# A Nanobody Against an FHA Domain-Containing Protein

The target is a bacterial FHA domain-containing protein, and the binder is a nanobody. Residues are numbered sequentially along each chain as shown.

Target sequence: MEIIAYVRSVNGVEIEVAAERWAHVVEAHDYMSGNLDMVLETVAEPDFVARGRRGELLAVRLFEKTNISRKHCVVVYREEEKRGFVITAFMTSRADKIRRRGIVWERKN

Starting nanobody: QVQLQESGGGLVQAGGSLRLSCAVSGIIFSEASMYWYRQAPGKQRELVAIITNRGLAFYADSAKGRFTISRDNTKNTVYLQMDNLKPEDTAVYYCNAQILGGSYWGQGTQVTVSS

Predicted starting complex, target first:
């Protein structure tokens, strides 16, 4: 399994981006092609993190400009004790729906 | 027209250092995220480092602790400082600019590390 990048989450956990998972992200969401930087930045400096149904985390960050429009980037990832990994990522206009899942971390201004 | 020009490659002994530069014109550099990739003969091109338009840096495992990406928006230039070079770092190094749906590549600069 080739790891193309690492990023430290808000909990200080090292999150891996595997080449296979990145290929999956681009296959599932073609507009994500060329936006690996957006994914890494979202995990590193989210606006908030929500909990998923099966123990995954959803990091969410607003980008005022993207290759589409003003969008939130959502990165779905899992943390284990010392490391984690990205599962998928996408852009959405409906960050409000994700916020309602339960916030486990939120950026203070 | 958009141009990316890499420089600073060459031959260096193992343990040595090189600083790569990539000068960019034809886009709004401050809005671009800049990437360094490398490709060794017979291998696929691989990511080395990213610096976002806000200046956050991210690295591949092979580069962590030895390479540093930086940018100077006044000179429209991104840099890759490569320290403690190893023979396995031998590759053509390419810069890439990502800006609002655009992806632009340089022609590459050869780095050769001898034992």

Every structure and every outcome described here was computed from models of the interface; none was measured at the bench.

## CDR2 against the helix: Phe58 and Arg54

The first candidate carried the edit F58Y, in CDR2 of the starting design, which served as its parent. Predicted affinity fell sharply, and the parent was kept. In the parent, the binder's Phe58 lay against Val7, Leu40 and Ala44 of the target, a nonpolar surface. With tyrosine, the modelling gave no placement reliable enough to read new contacts from. Tyrosine keeps the aromatic ring but adds a hydroxyl, and that polar group probably suited these greasy neighbors poorly.

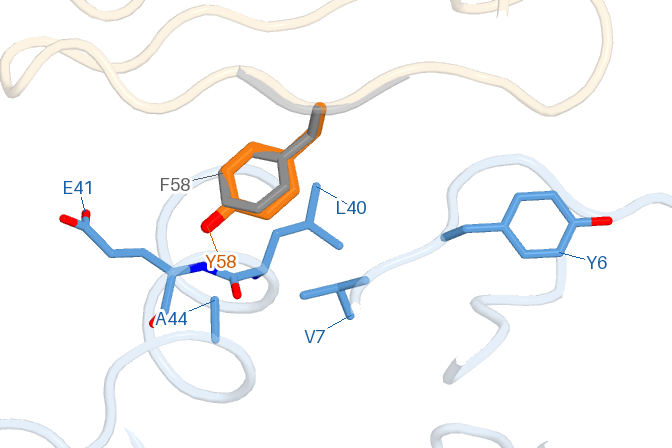
F58Y laid onto the earlier design's pose, with the old side chain in gray, the new one in orange and the target's Tyr6, Val7, Leu40, Glu41 and Ala44 in blue. Dashes in these pictures mark polar contacts in a single prediction; the description keeps to bonds found in a majority of the models.

The next candidate tried F58I at the same position of the same parent. This edit too was predicted to be very harmful, and it was dropped. Isoleucine is as nonpolar as the patch formed by the target's Val7, Leu40 and Ala44, yet again no trustworthy placement emerged. Isoleucine is smaller than phenylalanine and has no aromatic ring, so it may have filled the space less well.

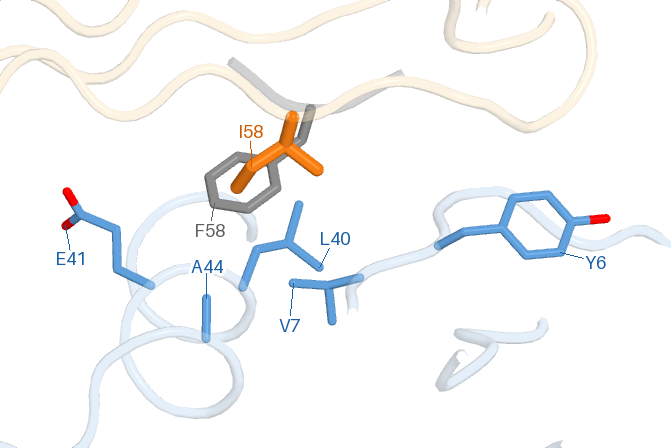
F58I, shown with the target's Tyr6, Val7, Leu40, Glu41 and Ala44.

R54E came next, also in CDR2. It brought a large predicted loss, so the parent stood. The binder's Arg54 had formed a salt bridge with the target's Glu41, although it also sat near the positive charge of the target's Arg61. The variant's position at the interface could not be modelled with confidence. The likeliest reason for the loss is charge: glutamate at this position would face Glu41 with a matching negative charge, turning attraction into repulsion.

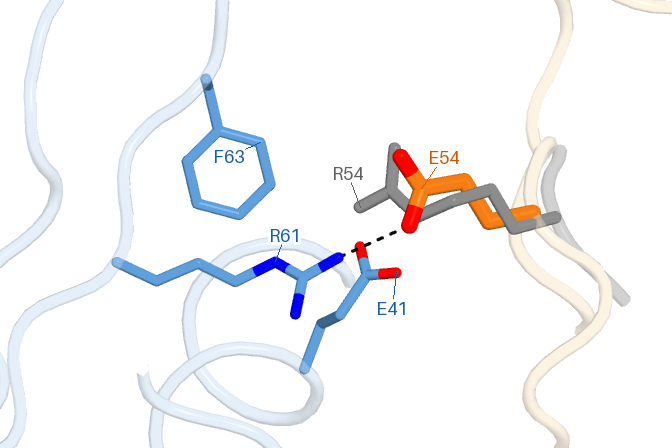
R54E, shown with the target's Glu41, Arg61 and Phe63.

## CDR1 around Asp37: Tyr35 and Ser33

The following candidate moved to CDR1 with Y35F, an edit that removes a single hydroxyl. The variant was predicted to bind much more weakly, and the edit was not carried forward. In the parent, the binder's Tyr35 hydrogen-bonded to both the side chain and the backbone of the target's Asp37, and also lay against that residue. No dependable pose was found for the phenylalanine version. Phenylalanine keeps the ring but cannot form the side chain's hydrogen bonds, which probably accounts for much of the loss.

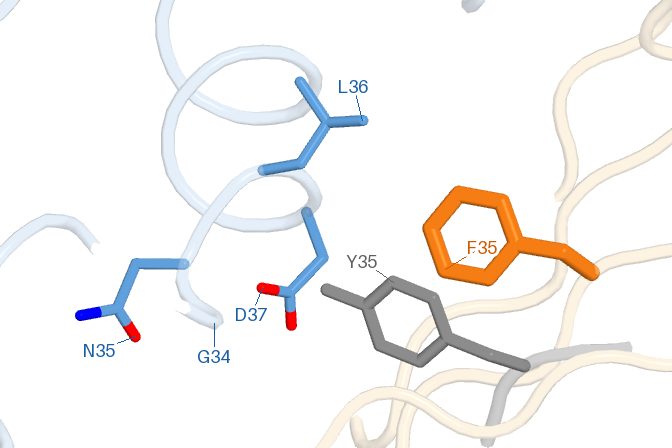
Y35F, shown with the target's Gly34, Asn35, Leu36 and Asp37.

S33T, also in CDR1, was tested on the still unchanged parent. It was expected to reduce affinity severely, and the parent remained in place. The binder's Ser33 had both touched the target's Asp37 and hydrogen-bonded to it. Threonine retains the hydroxyl, so the loss is hard to blame on missing polarity. It is also bulkier, and the extra methyl group may not have been tolerated here, though without a reliable pose the contacts could not confirm this.

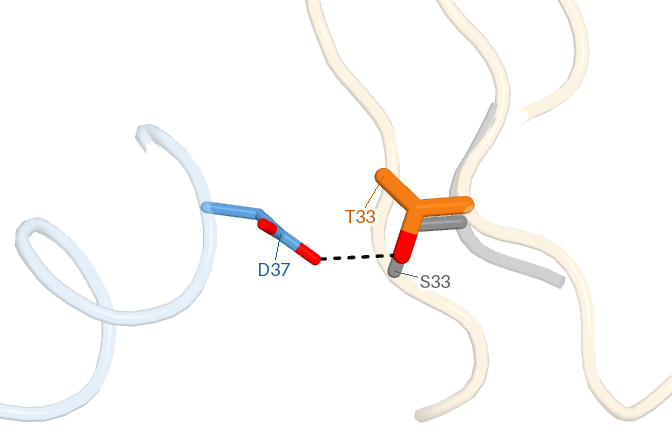
S33T, shown with the target's Asp37.

## The far end of CDR2 and the CDR3 loop: positions 59 and 102

Y59R was the edit in the next candidate, at the end of CDR2. Predicted affinity rose, and this variant became the new parent. The contacts do not explain why. Tyr59 had come only marginally close to the target's Ala5 and Tyr6, and Arg59 did no more. Elsewhere, the model even lost interactions: the binder's Lys64 no longer touched the target's Tyr6 or formed its salt bridge with Glu14, and the binder's Gln98 moved off the target's Gly34.

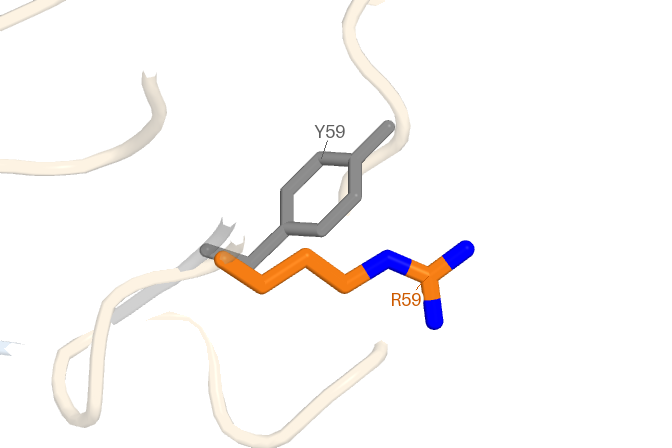
Y59R, with no target residue close enough to be drawn.

With Arg59 in place, the next candidate added G102A in CDR3. The edit was predicted to be helpful and was carried forward, so the parent now held both Y59R and G102A. Neither Gly102 nor Ala102 made a lasting contact with the target, and no other contact changed noticeably. Alanine adds only a methyl group to glycine, and the modelled interface offers no reason for the gain.

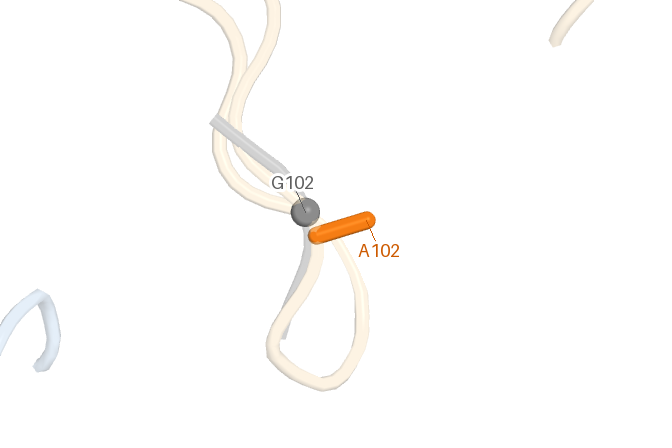
G102A, with no target residue close enough to be drawn.

## Back along CDR2: positions 58, 54 and 59

F58Y was then tried again, this time on the updated parent. The result was another large predicted loss, and the edit was rejected. Phe58 now reached the target's Glu41 as well as Val7, Leu40 and Ala44, but the tyrosine version still had no placement worth trusting. That the edit failed in both backgrounds is consistent with the earlier inference that the added hydroxyl fits this mainly nonpolar site badly.

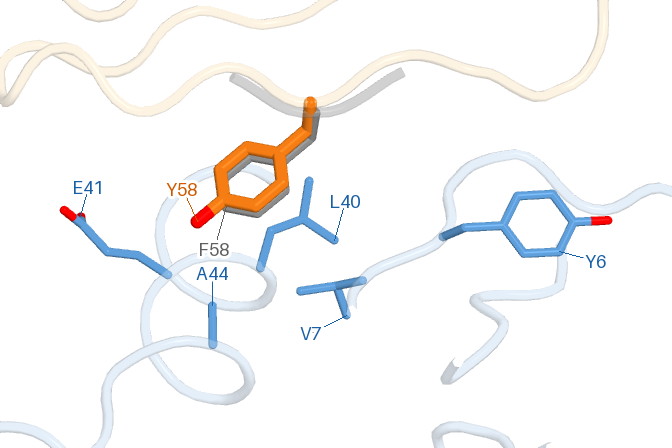
F58Y on the updated parent, shown with the target's Tyr6, Val7, Leu40, Glu41 and Ala44.

R54K followed, exchanging one positively charged side chain for another. It was predicted to bind more weakly, and the parent was retained. In this parent, the binder's Arg54 formed salt bridges with both Glu41 and Glu45 of the target, despite the nearby positive charge of Arg61. Lys54 still lay against Glu41 but formed neither salt bridge. Positive charge alone was apparently not enough; lysine's shorter reach and smaller charged group may have been the difference.

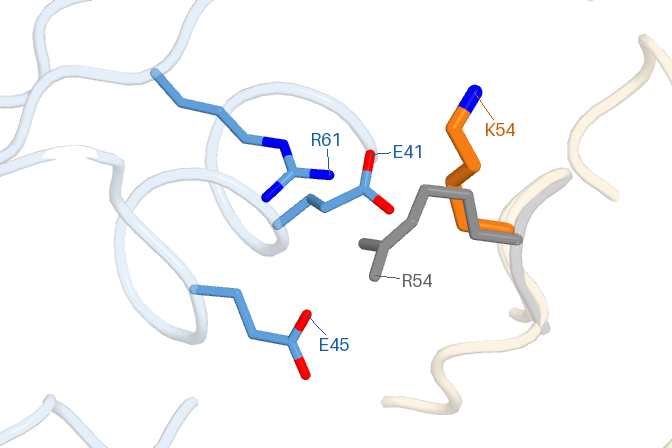
R54K, shown with the target's Glu41, Glu45 and Arg61.

The next candidate replaced the arginine gained earlier at the end of CDR2, with R59I. Predicted affinity fell, and Arg59 stayed. Arg59 had only skirted the target's Ile4, Ala5 and Tyr6, and Ile59 made no steady contact at all. The binder's Lys64 regained a salt bridge with the target's Glu14, but Arg54 lost its salt bridge with Glu45 and the binder's Asp61 lost a hydrogen bond to Tyr6. Those two losses may have outweighed the one gain.

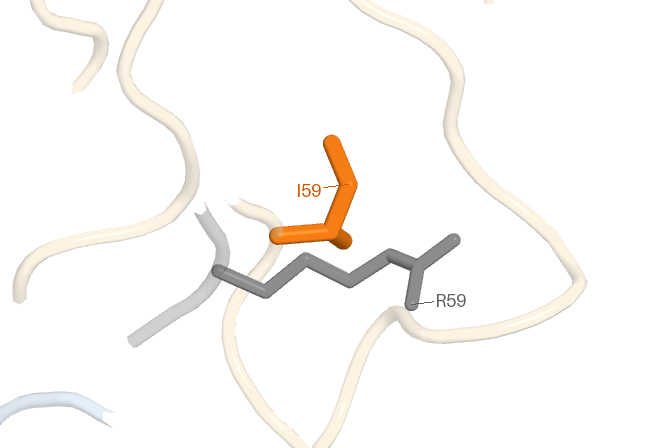
R59I, with no target residue close enough to be drawn.

## The CDR3 tip and Arg54: positions 101 and 54

In CDR3, the edit G101N was tested on the same parent. It was predicted to be harmful and was set aside. Gly101 had only grazed the target's Asn67, whereas Asn101 lay firmly against it. The edit therefore gained a contact while losing predicted affinity, and the contacts give no explanation for that.

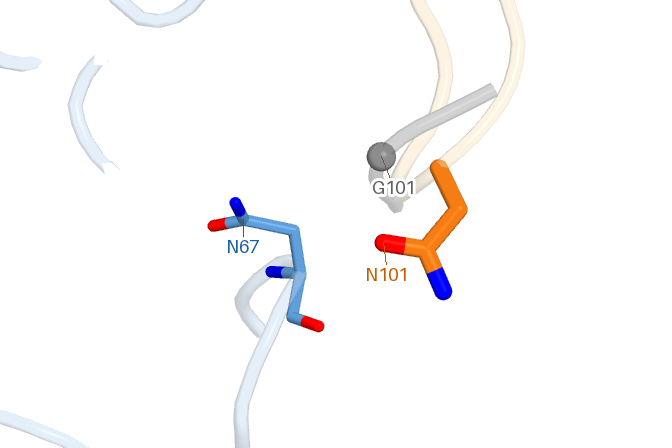
G101N, shown with the target's Asn67.

R54S brought the work back to CDR2. This was a predicted loss, and the parent did not change. Ser54 made a hydrogen bond to the target's Glu41, but the salt bridges from Arg54 to Glu41 and Glu45 were gone. A small, neutral side chain evidently could not replace them in the model, and one hydrogen bond was probably poor compensation for two charged interactions.

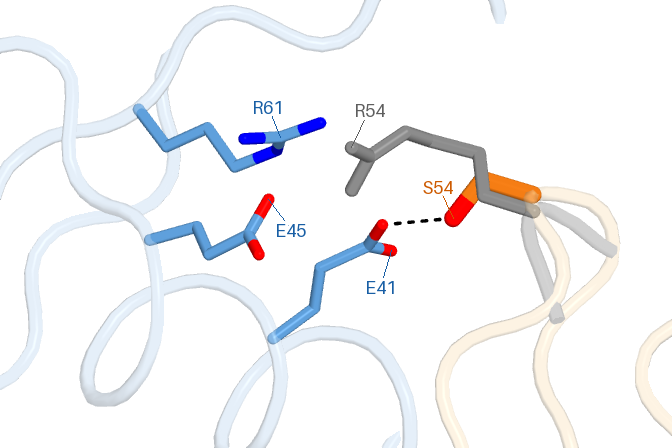
R54S, shown with the target's Glu41, Glu45 and Arg61.

R54A took the same position down to a methyl group. It, too, was expected to reduce affinity, and arginine was kept. Ala54 scarcely met the target's Glu41 and could form no salt bridge. The binder's Thr52 picked up a hydrogen bond to Glu41, while its Ile50 lost contact with the target's Asp37. The loss of arginine's charge is again the simplest explanation.

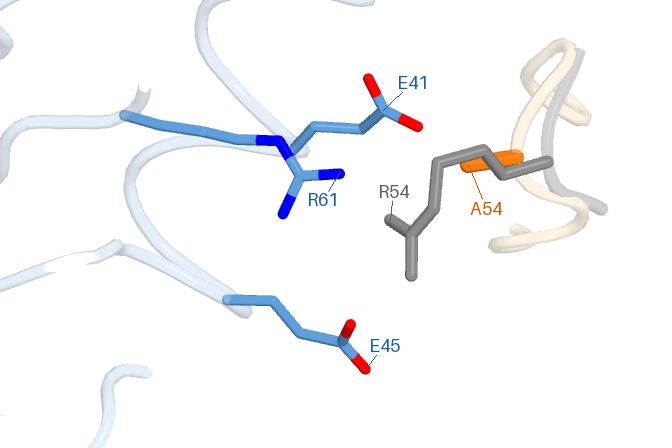
R54A, shown with the target's Glu41, Glu45 and Arg61.

## The rim and center of the interface: positions 59, 33, 52 and 58

R59L offered a second nonpolar replacement for Arg59. The variant was predicted to bind more weakly and was not adopted. Like isoleucine, Leu59 had no steady contact with the target. The binder's Lys64 again gained a salt bridge with Glu14, while Asp61 lost its hydrogen bond to Tyr6 and Ile50 came away from Asp37. An uncharged, greasy side chain seems a poor substitute for arginine here.

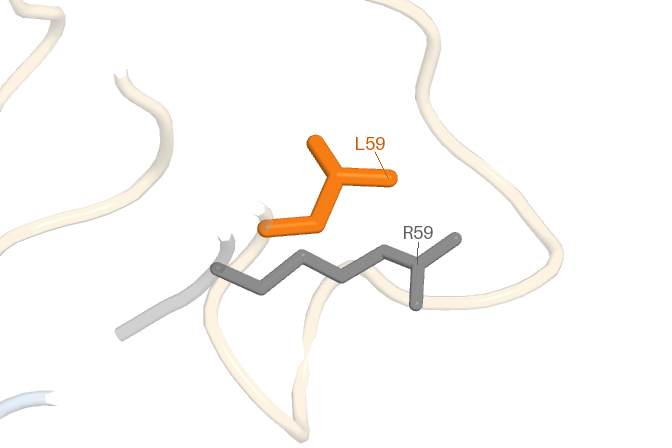
R59L, with no target residue close enough to be drawn.

Position 33 in CDR1 was revisited with S33A. This edit was expected to enhance affinity, and it joined Y59R and G102A in the parent. Ala33 gave up serine's hydrogen bond to the target's Asp37 but still rested against that residue. Meanwhile, the binder's Tyr35 gained a hydrogen bond to the backbone of Leu36, and Arg54 lost its packing against Glu41. The new bond from Tyr35 may have compensated for the one lost with serine.

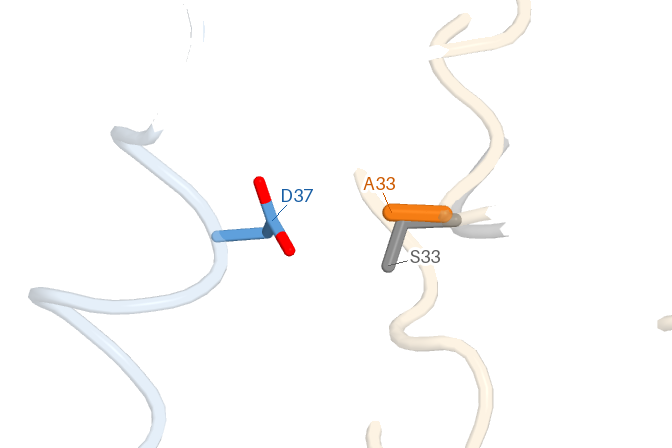
S33A, shown with the target's Asp37.

T52H was the next edit, in CDR2. It was predicted to be severely harmful, and the parent was left alone. The binder's Thr52 had lain against the target's Glu41. Histidine is considerably larger, which may have made it hard to fit, but the variant yielded no reliable pose in which to check.

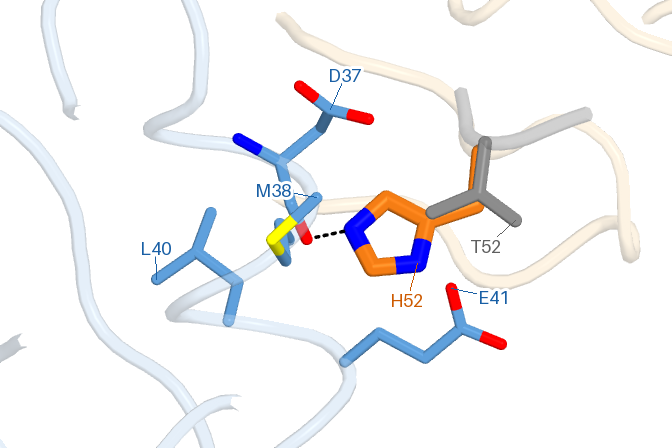
T52H, shown with the target's Asp37, Met38, Leu40 and Glu41.

F58M put a flexible, nonpolar side chain at position 58. A large predicted loss followed, and phenylalanine was retained. Met58 still touched the target's Val7 and Leu40 but no longer reached Glu41 or Ala44, and Tyr35 lost its hydrogen bond to the backbone of Leu36. Methionine is nonpolar but not aromatic, so the ring itself probably matters at this site.

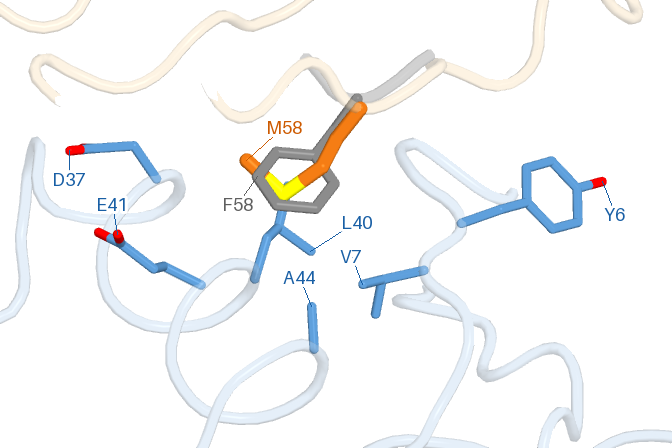
F58M, shown with the target's Tyr6, Val7, Asp37, Leu40, Glu41 and Ala44.

The best design overall was therefore the parent carrying Y59R, G102A and S33A, with a large predicted gain over the starting nanobody.

Final nanobody: QVQLQESGGGLVQAGGSLRLSCAVSGIIFSEAAMYWYRQAPGKQRELVAIITNRGLAFRADSAKGRFTISRDNTKNTVYLQMDNLKPEDTAVYYCNAQILGASYWGQGTQVTVSS

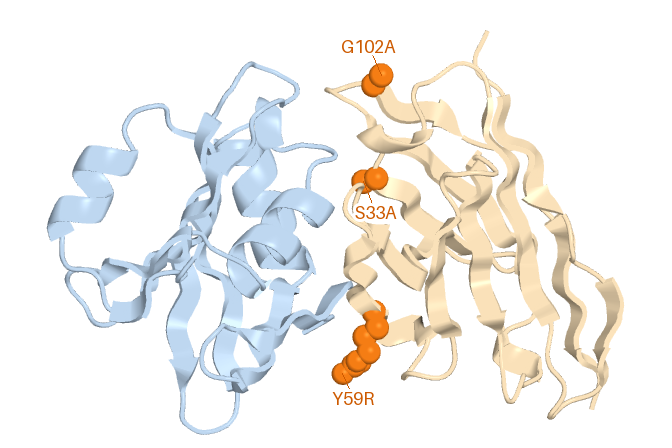
The whole final complex, with the target in pale blue, the binder in pale orange and the side chains that differ from the start shown as orange spheres.

## What this target wants from a binder

The predictions favor a binder centered on the target's helix from Leu36 to Ala44. Position 58 calls for phenylalanine, which meets Val7, Leu40, Glu41 and Ala44. Tyrosine, isoleucine and methionine all brought large predicted losses, so both an added hydroxyl and the loss of the ring are best avoided.

Position 54 favors arginine, which pairs with Glu41 and Glu45. Lysine, serine and alanine were all predicted to be weaker, and glutamate much weaker still.

In CDR1, position 35 favors tyrosine for its hydrogen bonds to Leu36 and Asp37, although phenylalanine was the only alternative tried. Its neighbor at position 33 should be small: alanine was favored over serine, while threonine was predicted to be very harmful. Threonine at position 52 is also worth keeping, on the evidence of histidine alone.

Position 59 favors arginine over tyrosine, isoleucine or leucine. In the final model it forms a salt bridge with Glu14, but that contact was absent when the edit was first adopted, so it cannot simply be credited for the gain. In CDR3, alanine was favored at position 102 for reasons the contacts do not show, and asparagine at position 101 is a reminder that an extra contact need not bring a predicted gain. Whether any of these designs binds in reality remains unknown.